Engineer: This site on the putative septation protein SpoVG mixes charged side chains, hydrophobic patches and exposed backbone. An antibody has to cover the nonpolar parts while finding partners for the polar groups it buries.

The target is: MAEITEVRIYKSKGNGSVKAYASVSFDNEFVVKGLKVVEGEKGLWVSMPSRRMKDGSFQDVFHPVSREARDKIVDAVLKAYQEQE

The starting antibody, numbered sequentially along each chain, is: VH: QVQLVQSGAEVKKPGASVKVSCKASGYTFTFYNMHWVRQAPGQGLEWMGYIRPKSGKTNYHQNFKDRVTMTRDTSISTAYMELSRLRSDDTAVYYCARRIGPSGESVGFAPWGQGTTVTVSS VL: DIVMSQSPSSLSASVGDRVTITCKSSQSLLDIYGDGYLLAWYQQKPGKSPKLLIYWASKRASGVPDRFSGSGSGTDFTLTISSLQPEDFATYYCQQGYDGYTFGQGTKLEIK

Analyst: All structures here are modeled, and the effects on binding are estimates that remain untested by experiment. Each mutant is compared with the parent, the best design so far.

Engineer: Classify heavy-chain F31Q and P102H with light-chain Y98W: affinity-enhancing, affinity-reducing or neutral?

Analyst: Affinity-reducing, by prediction. In the parent, heavy-chain F31 rests against target K79, Q82 and E83, heavy-chain P102 meets target D75 and L78, and the light-chain Y98 backbone hydrogen-bonds to target K42. The mutant cannot be placed reliably, and no single substitution can be blamed.

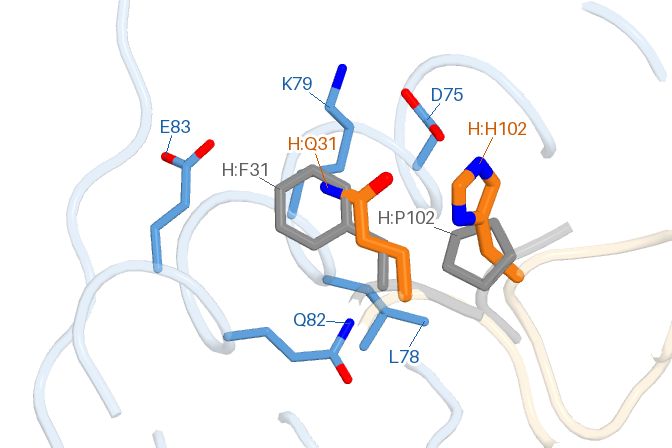
Heavy-chain P102H and F31Q with target D75, L78, K79, Q82 and E83; old side chains are gray, new ones orange and target residues blue. The close-ups each come from a single predicted structure, whose polar contacts are dashed; the text follows the consensus of the predictions, so the two can differ.

Engineer: Up, down or flat: binding after heavy-chain F31Y and P102L with light-chain D35Q?

Analyst: Up, in the model, so this becomes the parent. The tyrosine adds a hydrogen bond to target E83, and the leucine reaches target K79 as well as D75 and L78. The glutamine trades salt bridges with target R67 and R70 for hydrogen bonds to R70 and the P64 backbone, plus contact with S66. Fuller coverage of the helix may help, but contacts also change elsewhere, and the contributions cannot be separated.

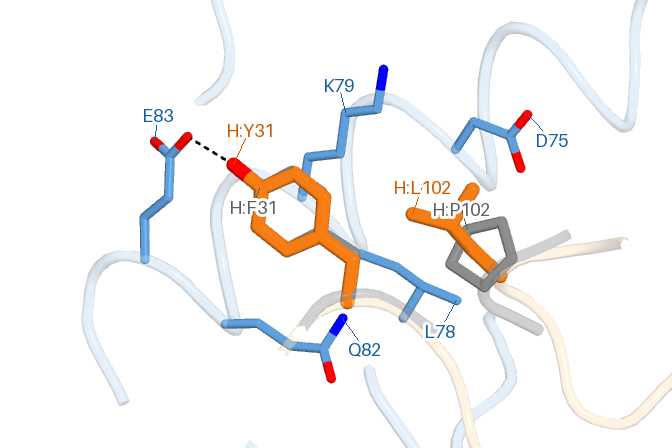
Heavy-chain F31Y and P102L with target D75, L78, K79, Q82 and E83.

Engineer: Could heavy-chain G104F weaken the interaction?

Analyst: Yes, severe weakening is predicted. The glycine pairs backbone to backbone with target L44, and the mutant finds no convincing placement. Such a close approach probably leaves no room for a ring.

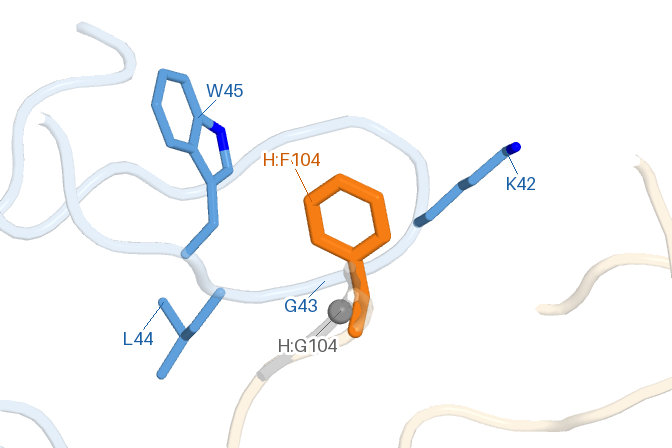
Heavy-chain G104F with target K42, G43, L44 and W45.

Engineer: Might heavy-chain K54Y be expected to bind more poorly?

Analyst: Yes, much poorer binding is expected. The lysine hydrogen-bonds to the target Q82 backbone and lies against E85, whereas the tyrosine makes no lasting contact. Heavy-chain Y31 also loses its bond to target Q82.

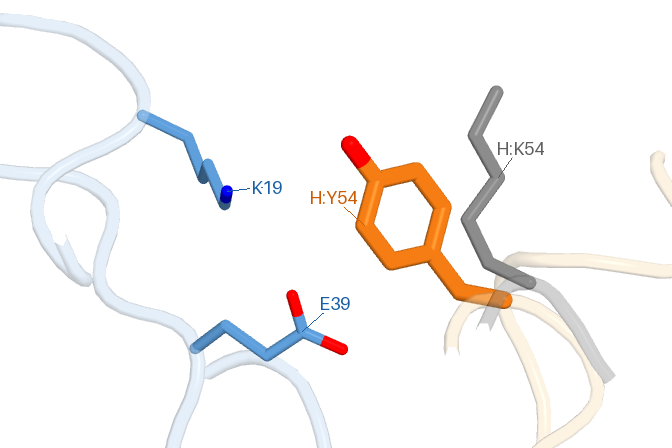
Heavy-chain K54Y with target K19 and E39, the parent overlaid on the new pose.

Engineer: How would you classify light-chain I32K?

Analyst: As predicted to enhance affinity, and it is carried forward. The isoleucine has no stable contact in the parent, while the lysine lies against target W45. Its longer, positively charged side chain plausibly suits the electron-rich ring. Light-chain D99, however, now sits near the like-charged target E41.

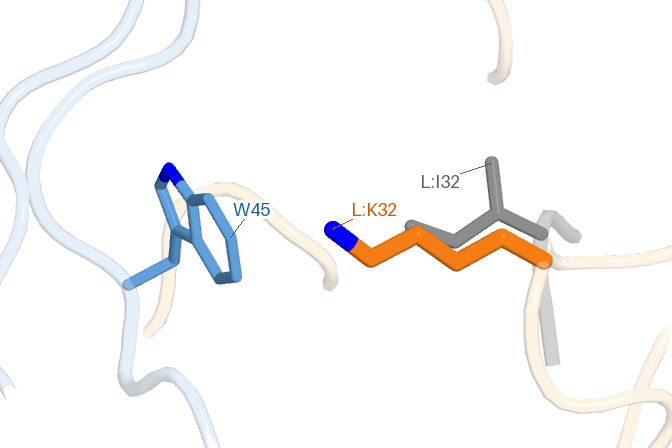
Light-chain I32K with target W45.

Engineer: On this new parent, is binding up, down or flat after heavy-chain K54Y?

Analyst: Sharply down, as modeled. The tyrosine keeps the lysine's contact with target E85 and even adds a hydrogen bond. But heavy-chain R52 loses its salt bridge to that glutamate, and heavy-chain Y31 again loses its bond to target Q82. Both attempts suggest that a ring here disturbs neighboring interactions.

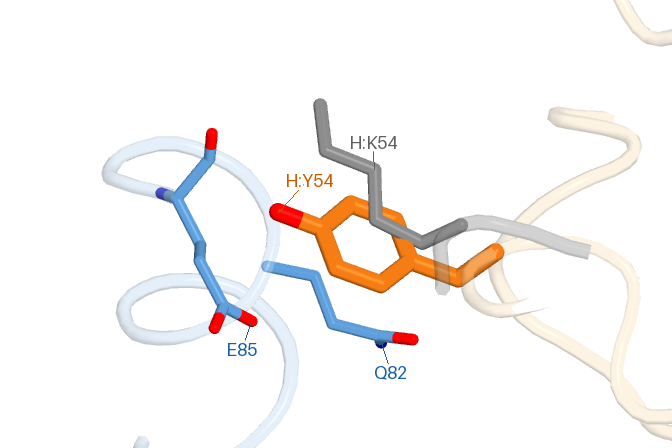
Heavy-chain K54Y with target Q82 and E85.

Engineer: Could heavy-chain T30A with light-chain D99N weaken the interaction?

Analyst: Unlikely; the pair is predicted to strengthen it and joins the parent. Threonine and alanine both only graze target Q82. The asparagine makes no firm contact but removes a negative charge near target E41. That relief may outweigh a lost hydrogen bond between heavy-chain Y31 and target E83, though neither substitution is assessed alone.

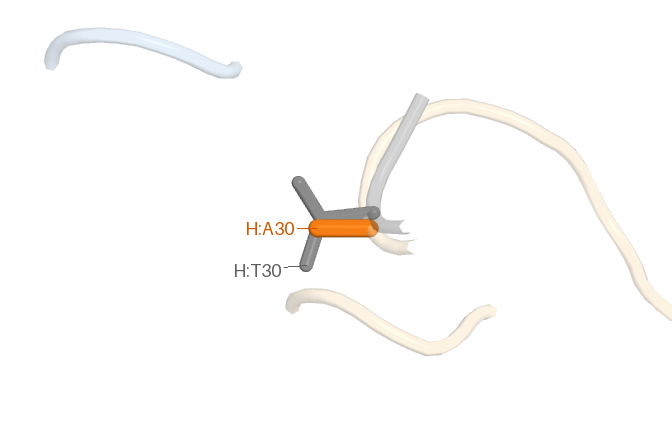
Heavy-chain T30A, with no target residue close enough to draw.

Engineer: Might heavy-chain N33D bind more poorly?

Analyst: Yes, a large loss is expected. The asparagine hydrogen-bonds to the target K42 backbone, while the aspartate merely brushes K42 and G43. Aspartate's side chain cannot donate a hydrogen bond, which probably matters beside backbone carbonyls.

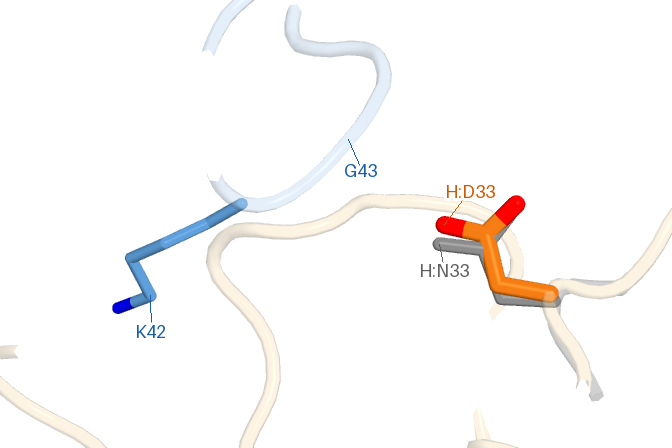
Heavy-chain N33D with target K42 and G43.

Engineer: Is light-chain Y33L enhancing, reducing or neutral?

Analyst: Strongly affinity-reducing, in the prediction. Both residues touch target R70, and light-chain Q35 loses contact with target S66. Those small differences do not explain so large a drop.

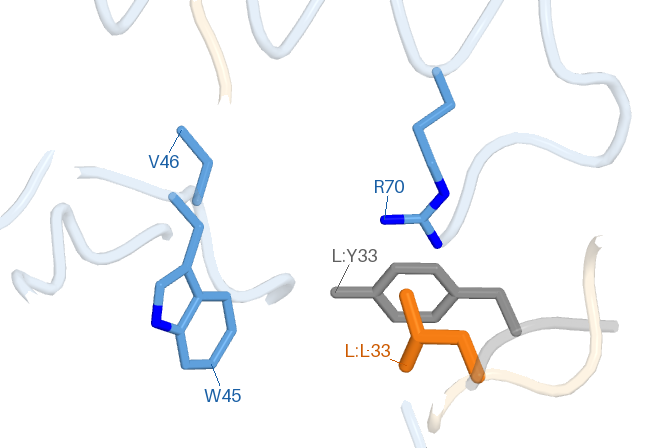
Light-chain Y33L with target W45, V46 and R70.

Engineer: Up, down or flat after heavy-chain Y31N and N33Y with light-chain G97Q?

Analyst: Computed binding is far down. The first position loses its hold on target K79, Q82 and E83, and the other two lose hydrogen bonds to target K42. The antibody shifts, and heavy-chain Y50 loses contacts with target E41, K42 and G43. Any of the three could contribute.

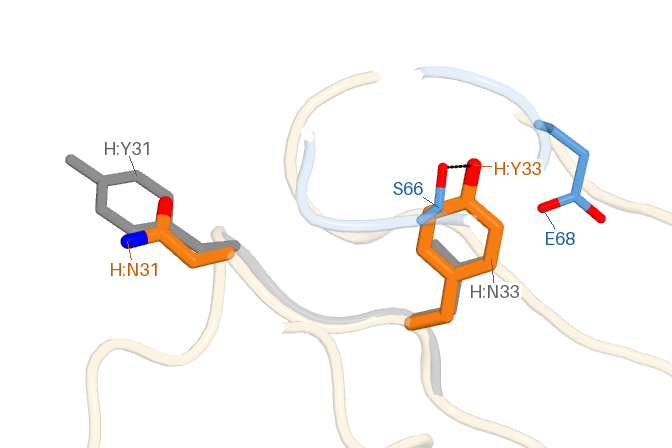
Heavy-chain Y31N and N33Y with target S66 and E68, the parent overlaid on the new pose.

Engineer: Could light-chain L38D weaken binding?

Analyst: Unlikely; predicted binding stays similar, and the parent is kept. The leucine only skims target K42, so there is probably little to lose. The aspartate has no consistent partner, although light-chain K59 gains a salt bridge to target E68.

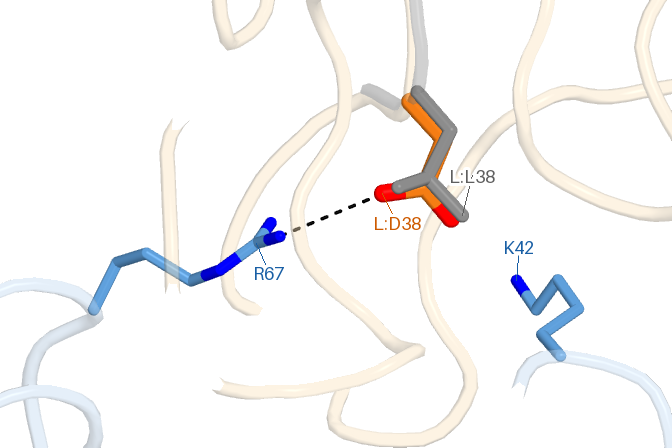
Light-chain L38D with target K42 and R67.

Engineer: Would you expect poorer binding from heavy-chain A30T and G104P with light-chain Q35D?

Analyst: Yes, I expect it to be much poorer. The threonine still only grazes target Q82, and the aspartate replaces glutamine's contacts with a salt bridge to target R70. The proline touches target K42 and W45 but loses the backbone bond to L44. Its rigid ring and missing amide hydrogen make it a suspect, though the effect is not isolated.

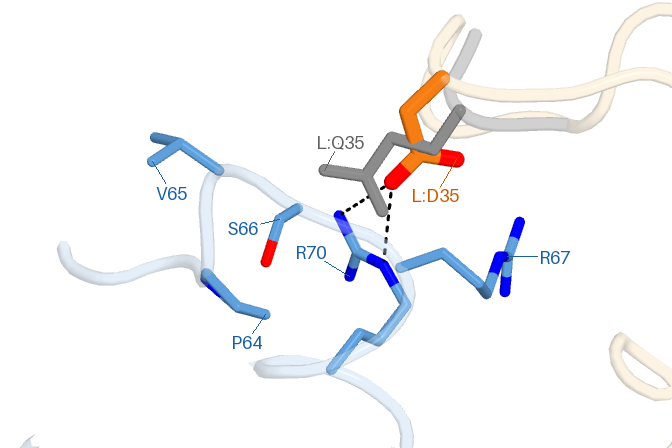
Light-chain Q35D with target P64, V65, S66, R67 and R70.

Engineer: Classify heavy-chain Y31F and L102I with light-chain Q35D.

Analyst: Neutral, by prediction, so the parent stays. The phenylalanine preserves tyrosine's contacts, the isoleucine keeps target D75 and L78 while adding K79, and the aspartate again forms a salt bridge with target R70. The two conservative substitutions appear to maintain packing, although opposing effects could cancel.

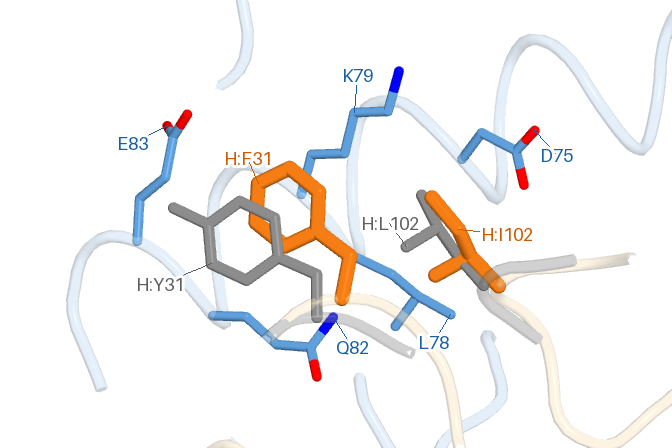
Heavy-chain L102I and Y31F with target D75, L78, K79, Q82 and E83.

Engineer: Which way does binding go after heavy-chain Y50K with light-chain Y33K?

Analyst: Steeply down, in the model. The heavy-chain tyrosine lies along target E41 and K42 and hydrogen-bonds to the E41 and G43 backbone, while the light-chain tyrosine meets target R70. The mutant has no dependable pose. Losing both rings and putting lysine near arginine could each be costly.

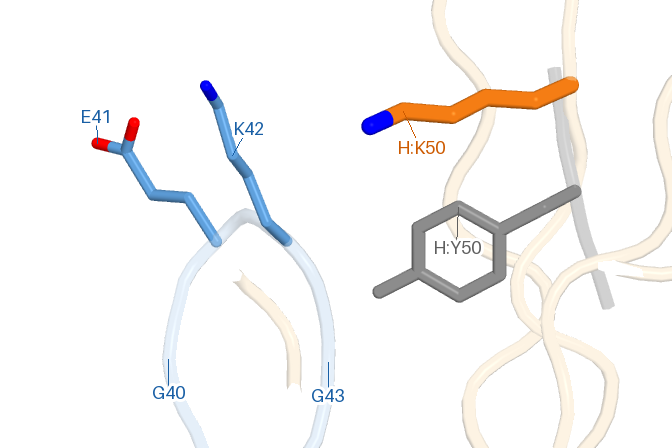
Heavy-chain Y50K with target G40, E41, K42 and G43.

Engineer: Could heavy-chain R52N with S103E weaken the interaction?

Analyst: Yes, it is predicted to weaken greatly. The arginine forms salt bridges with target E39 and E85, and the serine sits lightly against target L44, W45, V74 and L78. The mutant's placement is uncertain, but lost charge pairing and a carboxylate in a hydrophobic patch are both plausible causes.

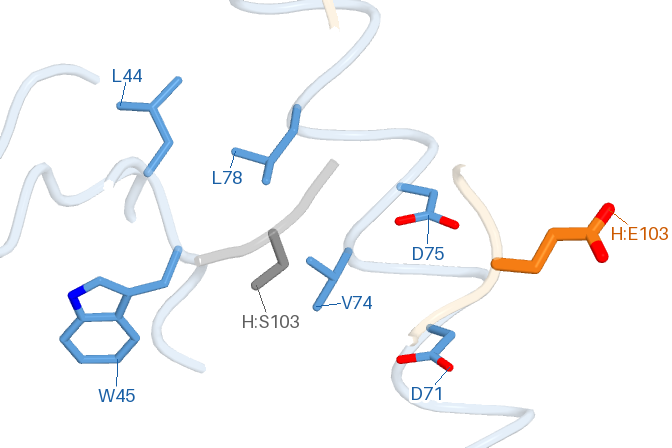
Heavy-chain S103E with target L44, W45, V74 and L78, the mutant overlaid on the parent's pose.

Engineer: Which design comes out best overall?

Analyst: The one carrying heavy-chain T30A, F31Y and P102L with light-chain I32K, D35Q and D99N. Its predicted binding is far better than the starting antibody's, and its interface is modeled with confidence.

Its sequence is: VH: QVQLVQSGAEVKKPGASVKVSCKASGYTFAYYNMHWVRQAPGQGLEWMGYIRPKSGKTNYHQNFKDRVTMTRDTSISTAYMELSRLRSDDTAVYYCARRIGLSGESVGFAPWGQGTTVTVSS VL: DIVMSQSPSSLSASVGDRVTITCKSSQSLLDKYGQGYLLAWYQQKPGKSPKLLIYWASKRASGVPDRFSGSGSGTDFTLTISSLQPEDFATYYCQQGYNGYTFGQGTKLEIK

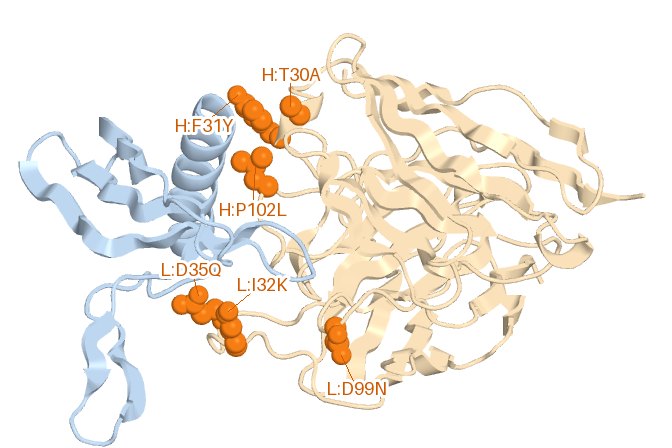
The final complex, with the target pale blue, the antibody pale orange and side chains that differ from the start as orange spheres.

Engineer: What does this target want from a binder?

Analyst: Along the target helix, the predictions favor an aromatic residue at heavy-chain 31 and a branched hydrophobic one at heavy-chain 102. Around target E41 to G43, they favor hydrogen-bond partners: heavy-chain N33, Y50 and R99, plus the backbone of light-chain G97 and Y98. Heavy-chain R52 and K54 suit the acidic edge, and heavy-chain G104 allows backbone pairing with target L44.

They also favor light-chain K32 against target W45, light-chain Y33 beside target R70, and possibly an uncharged residue at light-chain 99. They argue against bulk or proline at heavy-chain 104, tyrosine at heavy-chain 54, aspartate at heavy-chain 33 and leucine at light-chain 33. Less certainly, they discourage a negative charge at heavy-chain 103, which faces the target's hydrophobic patch.